# Side-chain replacements in a minibinder against a Bacteroidota NIPSNAP protein

The binder covered a mixed surface on a NIPSNAP protein from Bacteroidota: a nonpolar patch of phenylalanine, methionine and leucine, bordered by charged side chains and a strand with accessible backbone groups.

Target, possibly a single domain of the protein: MKQIFLVLVLSMSFASSSNAQNDLKISTMDFVEVLNNNHEEALYFYKNNWKKLREIAQEKDYIDSFKLLETEADEQYPFSFILITTYANKEQYENREEHFSEVMKIKGGLELLNENRPDEFRKTLFSKEKVFEIQ

Starting 89-residue minibinder: VIDLSVEELKKIKYFLISYSKFFNKNPKAGIEFLSELEKILSKKIKELEKKIKEKGENEKDKDDLYFLDYIYMKVDKLIGILKSKLQQQ

This is the structural model for those sequences.
Amino acid sequence: MKQIFLVLVLSMSFASSSNAQNDLKISTMDFVEVLNNNHEEALYFYKNNWKKLREIAQEKDYIDSFKLLETEADEQYPFSFILITTYANKEQYENREEHFSEVMKIKGGLELLNENRPDEFRKTLFSKEKVFEIQ
Amino acid sequence: VIDLSVEELKKIKYFLISYSKFFNKNPKAGIEFLSELEKILSKKIKELEKKIKEKGENEKDKDDLYFLDYIYMKVDKLIGILKSKLQQQ
Repeated sequence: MKQIFLVLVLSMSFASSSNAQNDLKISTMDFVEVLNNNHEEALYFYKNNWKKLREIAQEKDYIDSFKLLETEADEQYPFSFILITTYANKEQYENREEHFSEVMKIKGGLELLNENRPDEFRKTLFSKEKVFEIQ
Repeated sequence: VIDLSVEELKKIKYFLISYSKFFNKNPKAGIEFLSELEKILSKKIKELEKKIKEKGENEKDKDDLYFLDYIYMKVDKLIGILKSKLQQQ
């Protein structure tokens, strides 16, 4: 009798504790141009730095998800990479500076393919903050 | 030559967070300011890399280089945000 009641109470407590704050997901999008025909340097940089940071952040529940996307650049739209970070709620989004400062310390440095630095092989063309999915 | 220390650049991080509203009102001026800051960061990063290559890596210089790269990438992203706003005007 007591054990069955305890299990029911714990089950109700677990369901009650699943209440989430601010379920509206918020994304950021960065549109990146490859410079000086250095596609290999830029790809290596994003796979080994940006992506690894997002993997750590996701594991720590600091972000919901991320996407590293590649596309063909042209004269009108000269970006080659689209970087998407999705925050699960307003709390993750508003704390992103502190969260990524911690995650950067955990990762412990830039990984580069060669002696070329980021200013030589990529630049951000434009960015959008506070991107929301329309239901 | 006027040079900024890593500690002075750490103070610039808080300035960038605090004054983003000002840059949003005048994105062209923000882009110009941030572009000059980006050049200063690039120069400091190269100087620190040279020091590490010639004199060996220690934990402080490693941490400083990573922090400078973080601020560099932050400045680059802020320029991208302001360029997006300028196109909408």

Binder helix 3 made most of the initial contacts, while helix 2 reached target Arg117. All structures and effects on binding were computed, not measured. Each design was built from and compared with the parent, meaning the best design up to that point.

## p.Ser42Asp+p.Glu57Ala+p.Lys83Ala

The prediction classed p.Ser42Asp+p.Glu57Ala+p.Lys83Ala as affinity-reducing. Binder Ser42 had grazed target Asp119, binder Lys83 had brushed target Thr124 and Leu125, and binder Glu57 had no stable partner. The new aspartate may have repelled Asp119, but the design could not be placed reliably.

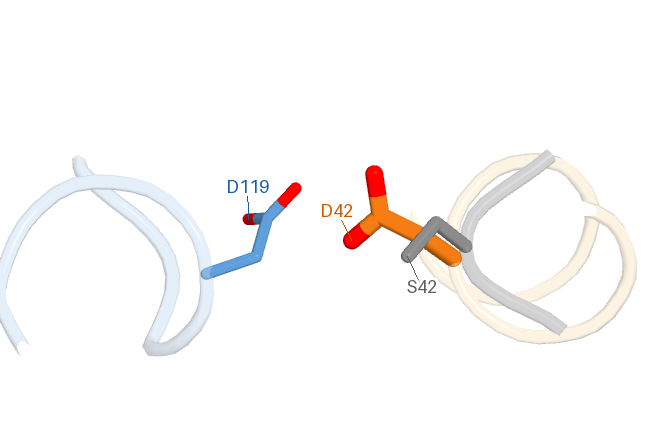
Binder p.Ser42Asp overlaid on the parent's pose near target Asp119, with the old side chain gray, the new one orange and the target blue. The close-ups each come from a single predicted structure, whose polar contacts are dashed; some don't hold up in repeat predictions, and the text doesn't count them.

## p.Glu49Trp+p.Lys74Asp+p.Ile81Met

With p.Glu49Trp+p.Lys74Asp+p.Ile81Met, binding was expected to persist essentially unchanged. Binder Trp49 lay against target Arg117 without the former salt bridge, and binder Asp74 faced target Glu97 with a like charge instead of an opposite one. Added contacts, including binder Met81 with target Ser127 and binder Lys13 with target Glu97, may have compensated. The parent was retained.

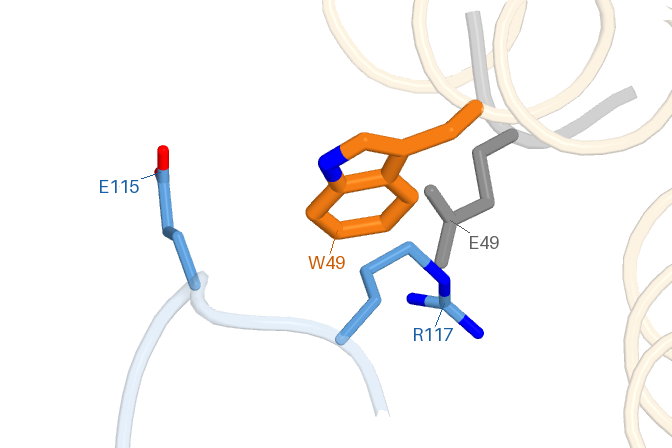
Binder p.Glu49Trp beside target Glu115 and Arg117.

## p.Tyr72Trp+p.Ile81Val

It seemed that p.Tyr72Trp+p.Ile81Val left predicted affinity about where it was. The larger binder Trp72 reached target Pro118 and Arg122 as well as Asp119, and binder Val81 still met target Glu129. Losses elsewhere, such as binder Met73 leaving target Phe45, possibly offset the gains. Neither replacement was kept.

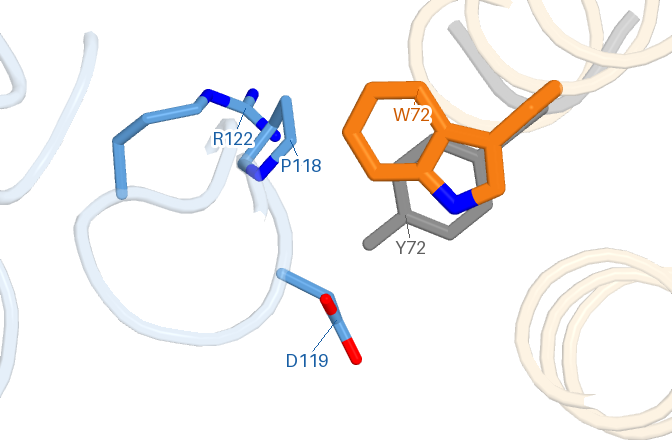
Binder p.Tyr72Trp with target Pro118, Asp119 and Arg122.

## p.Glu49Ala+p.Gly80Asn

Modelling classed p.Glu49Ala+p.Gly80Asn as strongly affinity-reducing, and no dependable pose emerged. Alanine could not preserve the salt bridge to target Arg117. Binder Gly80 had formed a backbone-to-backbone hydrogen bond with target Ser127, a close approach that a side chain might obstruct.

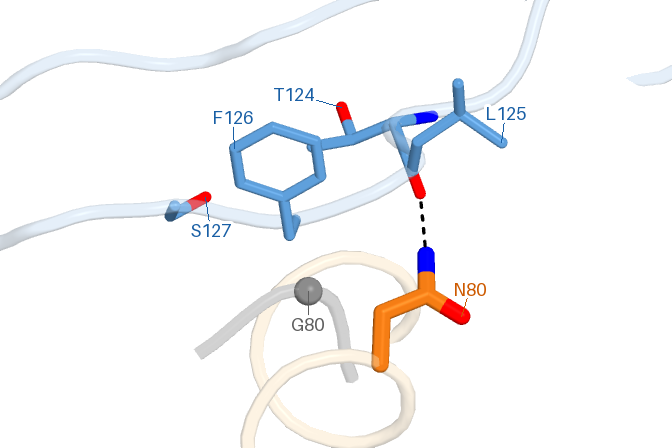
Binder p.Gly80Asn beside target Thr124 through Ser127.

## p.Lys39Ser+p.Met73Phe+p.Lys83Gln

With p.Lys39Ser+p.Met73Phe+p.Lys83Gln, binding was predicted to strengthen, and this design became the parent. Binder Met73 had touched target Phe45 and Arg122, whereas the phenylalanine nestled among target Phe45, Leu110 and Pro118. Binder position 39 stayed unengaged and position 83 marginal. An aromatic ring filling the nonpolar patch was therefore a plausible explanation, although that replacement was not isolated.

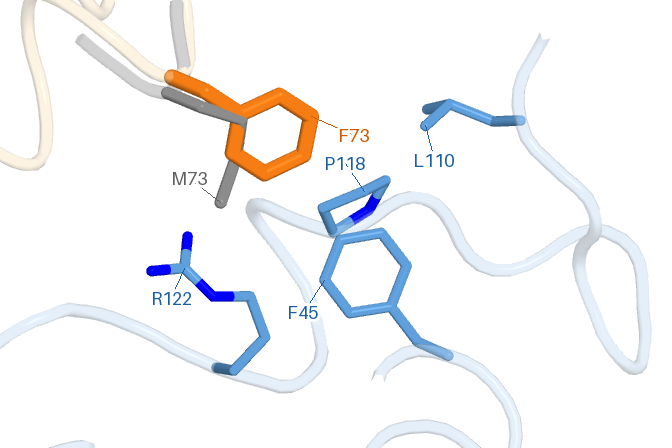
Binder p.Met73Phe with target Phe45, Leu110, Pro118 and Arg122.

## p.Lys46Leu+p.Asp69Pro

The pair p.Lys46Leu+p.Asp69Pro appeared to lower computed affinity. It removed the salt bridges from binder Lys46 to target Asp119 and Glu120, and from binder Asp69 to target Arg117. Proline, lacking a backbone amide hydrogen, may also have disturbed helix 3. The binder shifted, and its Ile45 and Glu49 lost hold of target Arg117.

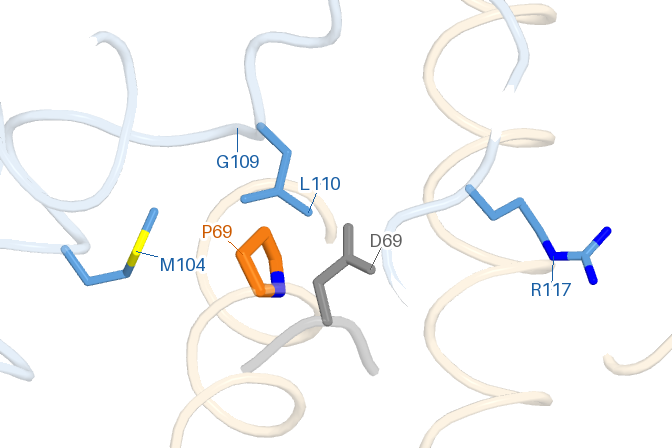
Binder p.Asp69Pro with target Met104, Gly109, Leu110 and Arg117.

## p.Tyr66Phe+p.Phe73Asp+p.Ser84Leu

The set p.Tyr66Phe+p.Phe73Asp+p.Ser84Leu was predicted to be strongly affinity-reducing. In a shifted pose, binder Asp73 found no lasting partner, probably because a carboxylate suited the nonpolar patch poorly. Binder Phe66 and Leu84 still touched the target but, without hydroxyls, gave up hydrogen bonds to the backbone of target Lys105 and Ser127, respectively.

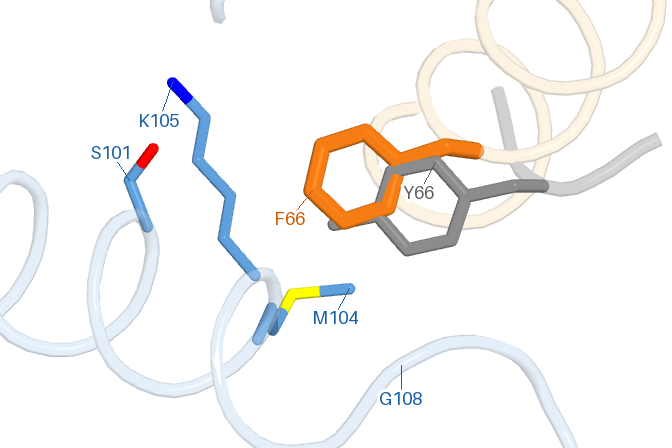
Binder p.Tyr66Phe with target Ser101, Met104, Lys105 and Gly108.

## p.Glu49Asp+p.Tyr66Leu+p.Gly80Gln

When p.Glu49Asp+p.Tyr66Leu+p.Gly80Gln was applied, binding was expected to weaken greatly. The binder's placement was uncertain, so only the old contacts offered clues. The shorter acid may have fallen short of target Arg117, leucine may have covered target Met104 less well, and glutamine may have crowded target Ser127.

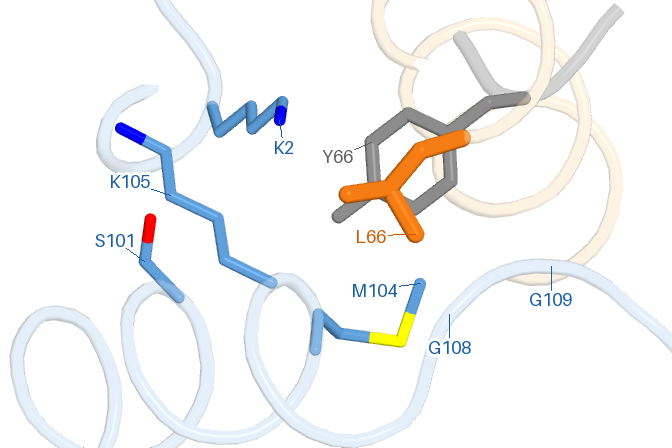
Binder p.Tyr66Leu with target residues including Met104, Lys105, Gly108 and Gly109.

## p.Asp76Glu+p.Ile81Met

It seemed that p.Asp76Glu+p.Ile81Met left modelled affinity lower. Binder Glu76 preserved the bonds to target Arg122 and Thr124, and binder Met81 touched target Ser127 and Glu129, so local contacts did not explain the decline. The longer acid may have prompted the accompanying shift, which separated binder Ile45 from target Arg117 and broke binder Ser84's bond to target Ser127.

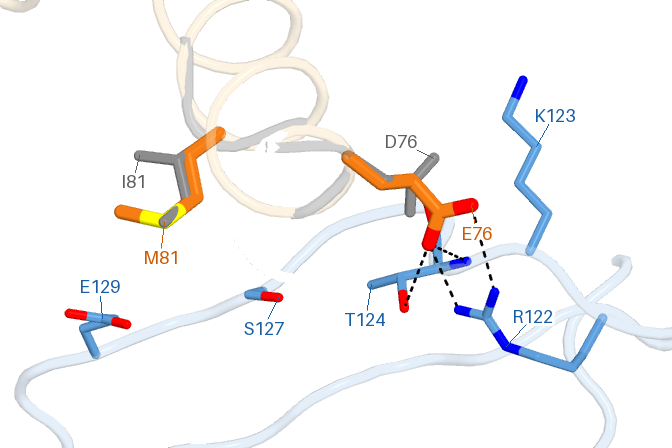
Binder p.Asp76Glu+p.Ile81Met near target Arg122, Thr124, Ser127 and Glu129, with the parent overlaid on the new pose.

## p.Lys46Asn+p.Glu49Tyr+p.Ile81Glu

The computed classification of p.Lys46Asn+p.Glu49Tyr+p.Ile81Glu was strongly affinity-reducing, with no trustworthy pose. Helix 2 lost the charges that had paired with target Arg117, Asp119 and Glu120, and an acid replaced the isoleucine beside target Glu129. Lost attraction and new repulsion may both have contributed.

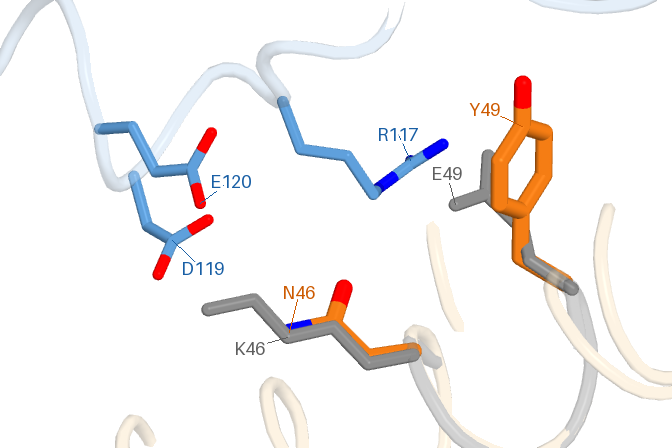
Binder p.Lys46Asn+p.Glu49Tyr overlaid on the parent's pose near target Arg117, Asp119 and Glu120.

## p.Lys46Arg+p.Tyr66Trp+p.Ser84Ala

With p.Lys46Arg+p.Tyr66Trp+p.Ser84Ala, binding was expected to strengthen, and all three were carried forward. Binder Arg46 maintained the salt bridges to target Asp119 and Glu120. Binder Trp66 hydrogen-bonded to the backbone of target Met104 instead of Lys105 and spread across target Gly108, Gly109 and Leu110. The broad indole may have suited this flat, glycine-containing loop enough to outweigh binder Ser84's lost hydrogen bond, though the contributions were not separated.

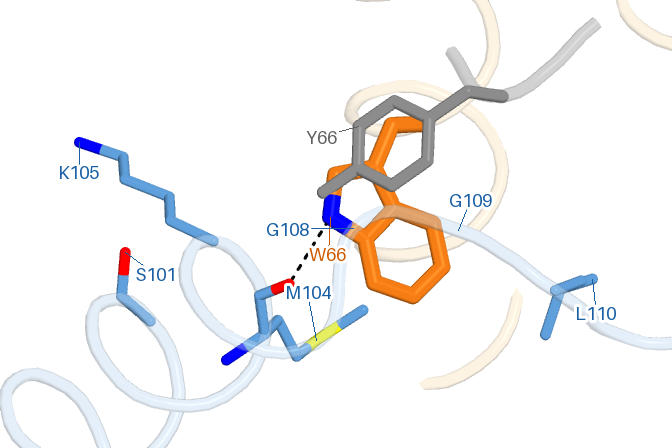
Binder p.Tyr66Trp with target Met104, Lys105 and Gly108 through Leu110.

## p.Phe22Met+p.Ile40Tyr

Predicted affinity appeared to stay where it was after p.Phe22Met+p.Ile40Tyr, and the parent stood. Neither position engaged the target consistently, before or after. Binder Trp66 traded its loop contacts for target Lys105 at no evident cost.

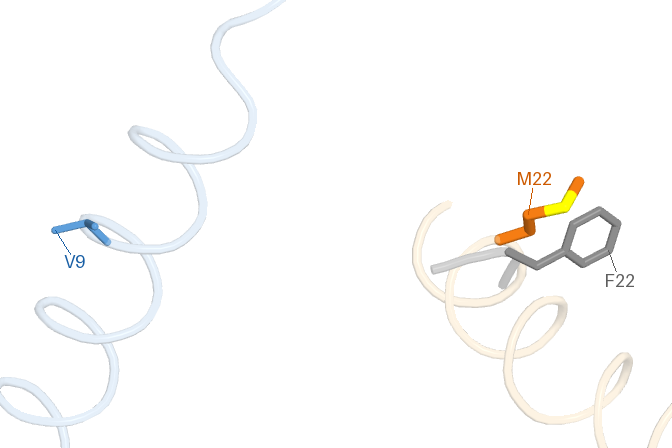
Binder p.Phe22Met with target Val9.

## p.Lys11Arg+p.Gln83Gly

Modelling marked p.Lys11Arg+p.Gln83Gly as affinity-reducing. Binder position 11 remained unengaged, and binder position 83 still only skimmed target Leu125 and Phe126. Flexible glycine may have loosened helix 3: the pose moved, and binder Arg46 lost its bridge to target Asp119.

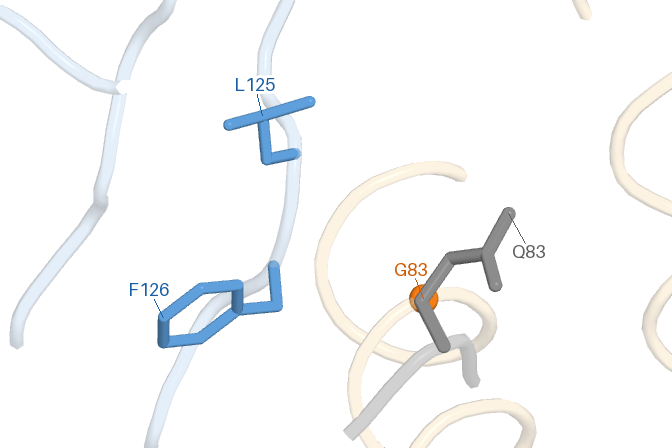
Binder p.Gln83Gly beside target Leu125 and Phe126.

## p.Lys11Arg+p.Lys21Arg

With p.Lys11Arg+p.Lys21Arg, binding was predicted to remain much the same, and the pair was not adopted. Both replacements conserved charge at positions without stable target partners. Tolerance of binder Arg11 here pointed to the glycine as the likelier cause of the preceding decline.

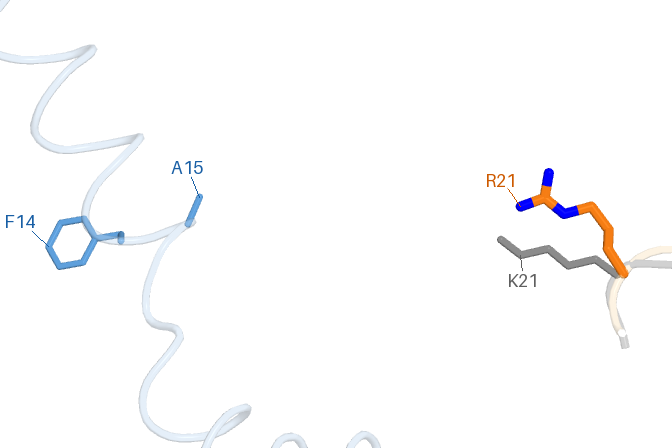
Binder p.Lys21Arg with target Phe14 and Ala15.

## p.Phe15Ile+p.Asp69Pro+p.Ile81Lys

It seemed that p.Phe15Ile+p.Asp69Pro+p.Ile81Lys left computed affinity far lower. Binder position 15 made no steady contact, and binder Lys81 gained a salt bridge to target Glu129. However, proline again removed a bridge to target Arg117 and again accompanied a displaced pose, in which binder Arg46 parted from target Asp119 and Glu120.

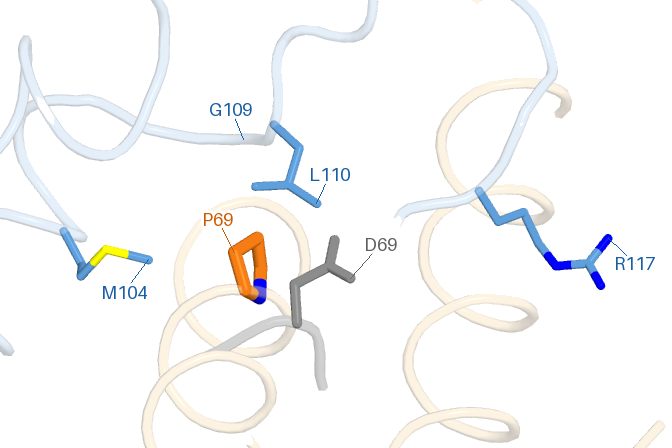
Binder p.Asp69Pro beside target Met104, Gly109, Leu110 and Arg117.

## p.Lys77Arg+p.Ile81Val

The prediction classed p.Lys77Arg+p.Ile81Val as affinity-enhancing, making this design the parent. Binder Lys77 had paired with target Asp30, whereas arginine's wider charged group bridged both Asp30 and target Glu129. Binder Val81 kept the Glu129 contact and added target Ser127. Valine had earlier appeared in a neutral design, which suggested, without proving, that arginine mattered more.

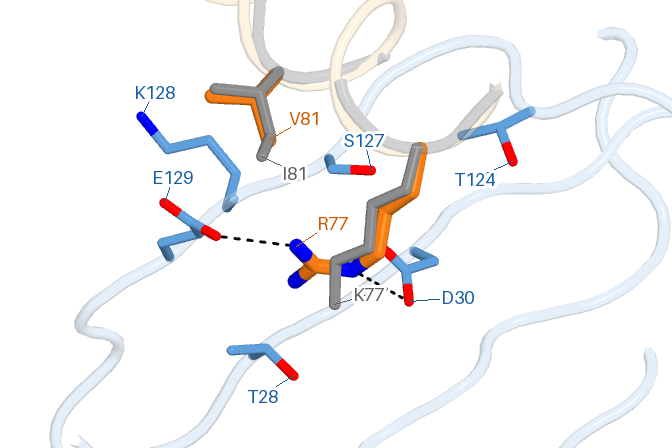
Binder p.Lys77Arg+p.Ile81Val with target residues including Asp30, Ser127 and Glu129.

## p.Phe22Glu+p.Leu65His+p.Tyr70Phe

When p.Phe22Glu+p.Leu65His+p.Tyr70Phe was applied, binding was expected to weaken. Binder Glu22 stayed unengaged, and binder His65 only grazed target Arg117. Binder Phe70 still rested on target Met104 but lost tyrosine's contact with target Phe100 and its hydrogen bond to the backbone of target Ser101. The hydroxyl may have helped to position the ring.

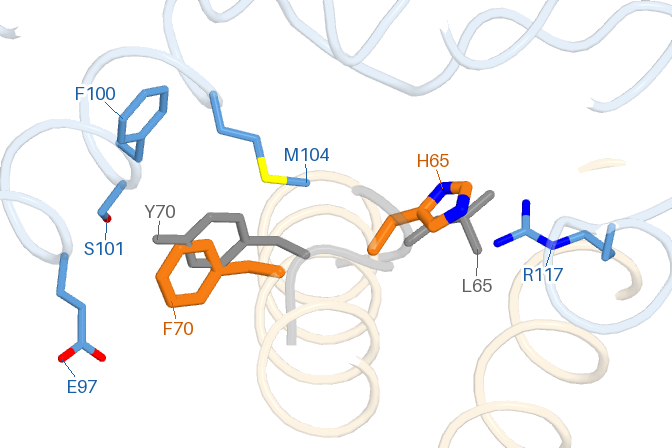
Binder p.Leu65His+p.Tyr70Phe with target Glu97, Phe100, Ser101, Met104 and Arg117.

## The resulting design and the target's preferences

The best design carried p.Lys39Ser+p.Lys46Arg+p.Tyr66Trp+p.Met73Phe+p.Lys77Arg+p.Ile81Val+p.Lys83Gln+p.Ser84Ala. Its predicted binding was far better than that of the starting design, and its interface was modelled with moderate confidence.

Final sequence: VIDLSVEELKKIKYFLISYSKFFNKNPKAGIEFLSELESILSKKIRELEKKIKEKGENEKDKDDLWFLDYIYFKVDRLIGVLQAKLQQQ

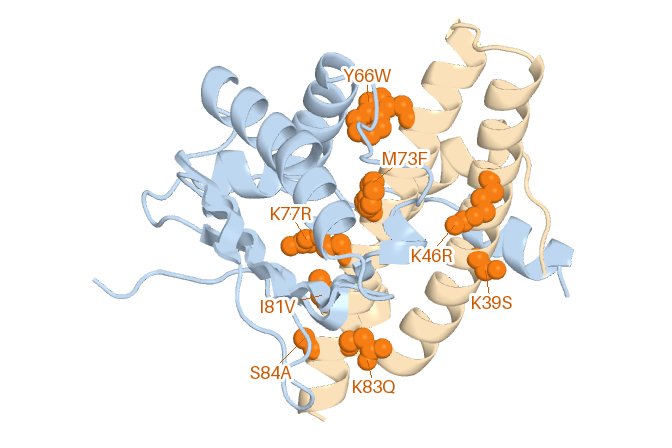
The final complex, with the target pale blue, the binder pale orange and side chains differing from the start as orange spheres.

The predictions favored an aromatic core on binder helix 3: Trp66 against target Met104, Tyr70 with its hydroxyl at target Ser101, and Phe73 among target Phe45, Leu110 and Pro118. Around it they favored complementary charges, with binder Arg46 facing target Asp119 and Glu120, binder Asp69 facing target Arg117, binder Asp76 facing target Arg122, and binder Arg77 between target Asp30 and Glu129. Binder Gly80 and the compact Val81 allowed a close approach to target Ser127.

Designs predicted to bind less well included those with a side chain at binder position 80, proline at 69, glycine at 83, an acid at 42, 73 or 81, a longer acid at 76, or no positive charge at 46. Because replacements were always made together, each of these individual preferences remained an inference.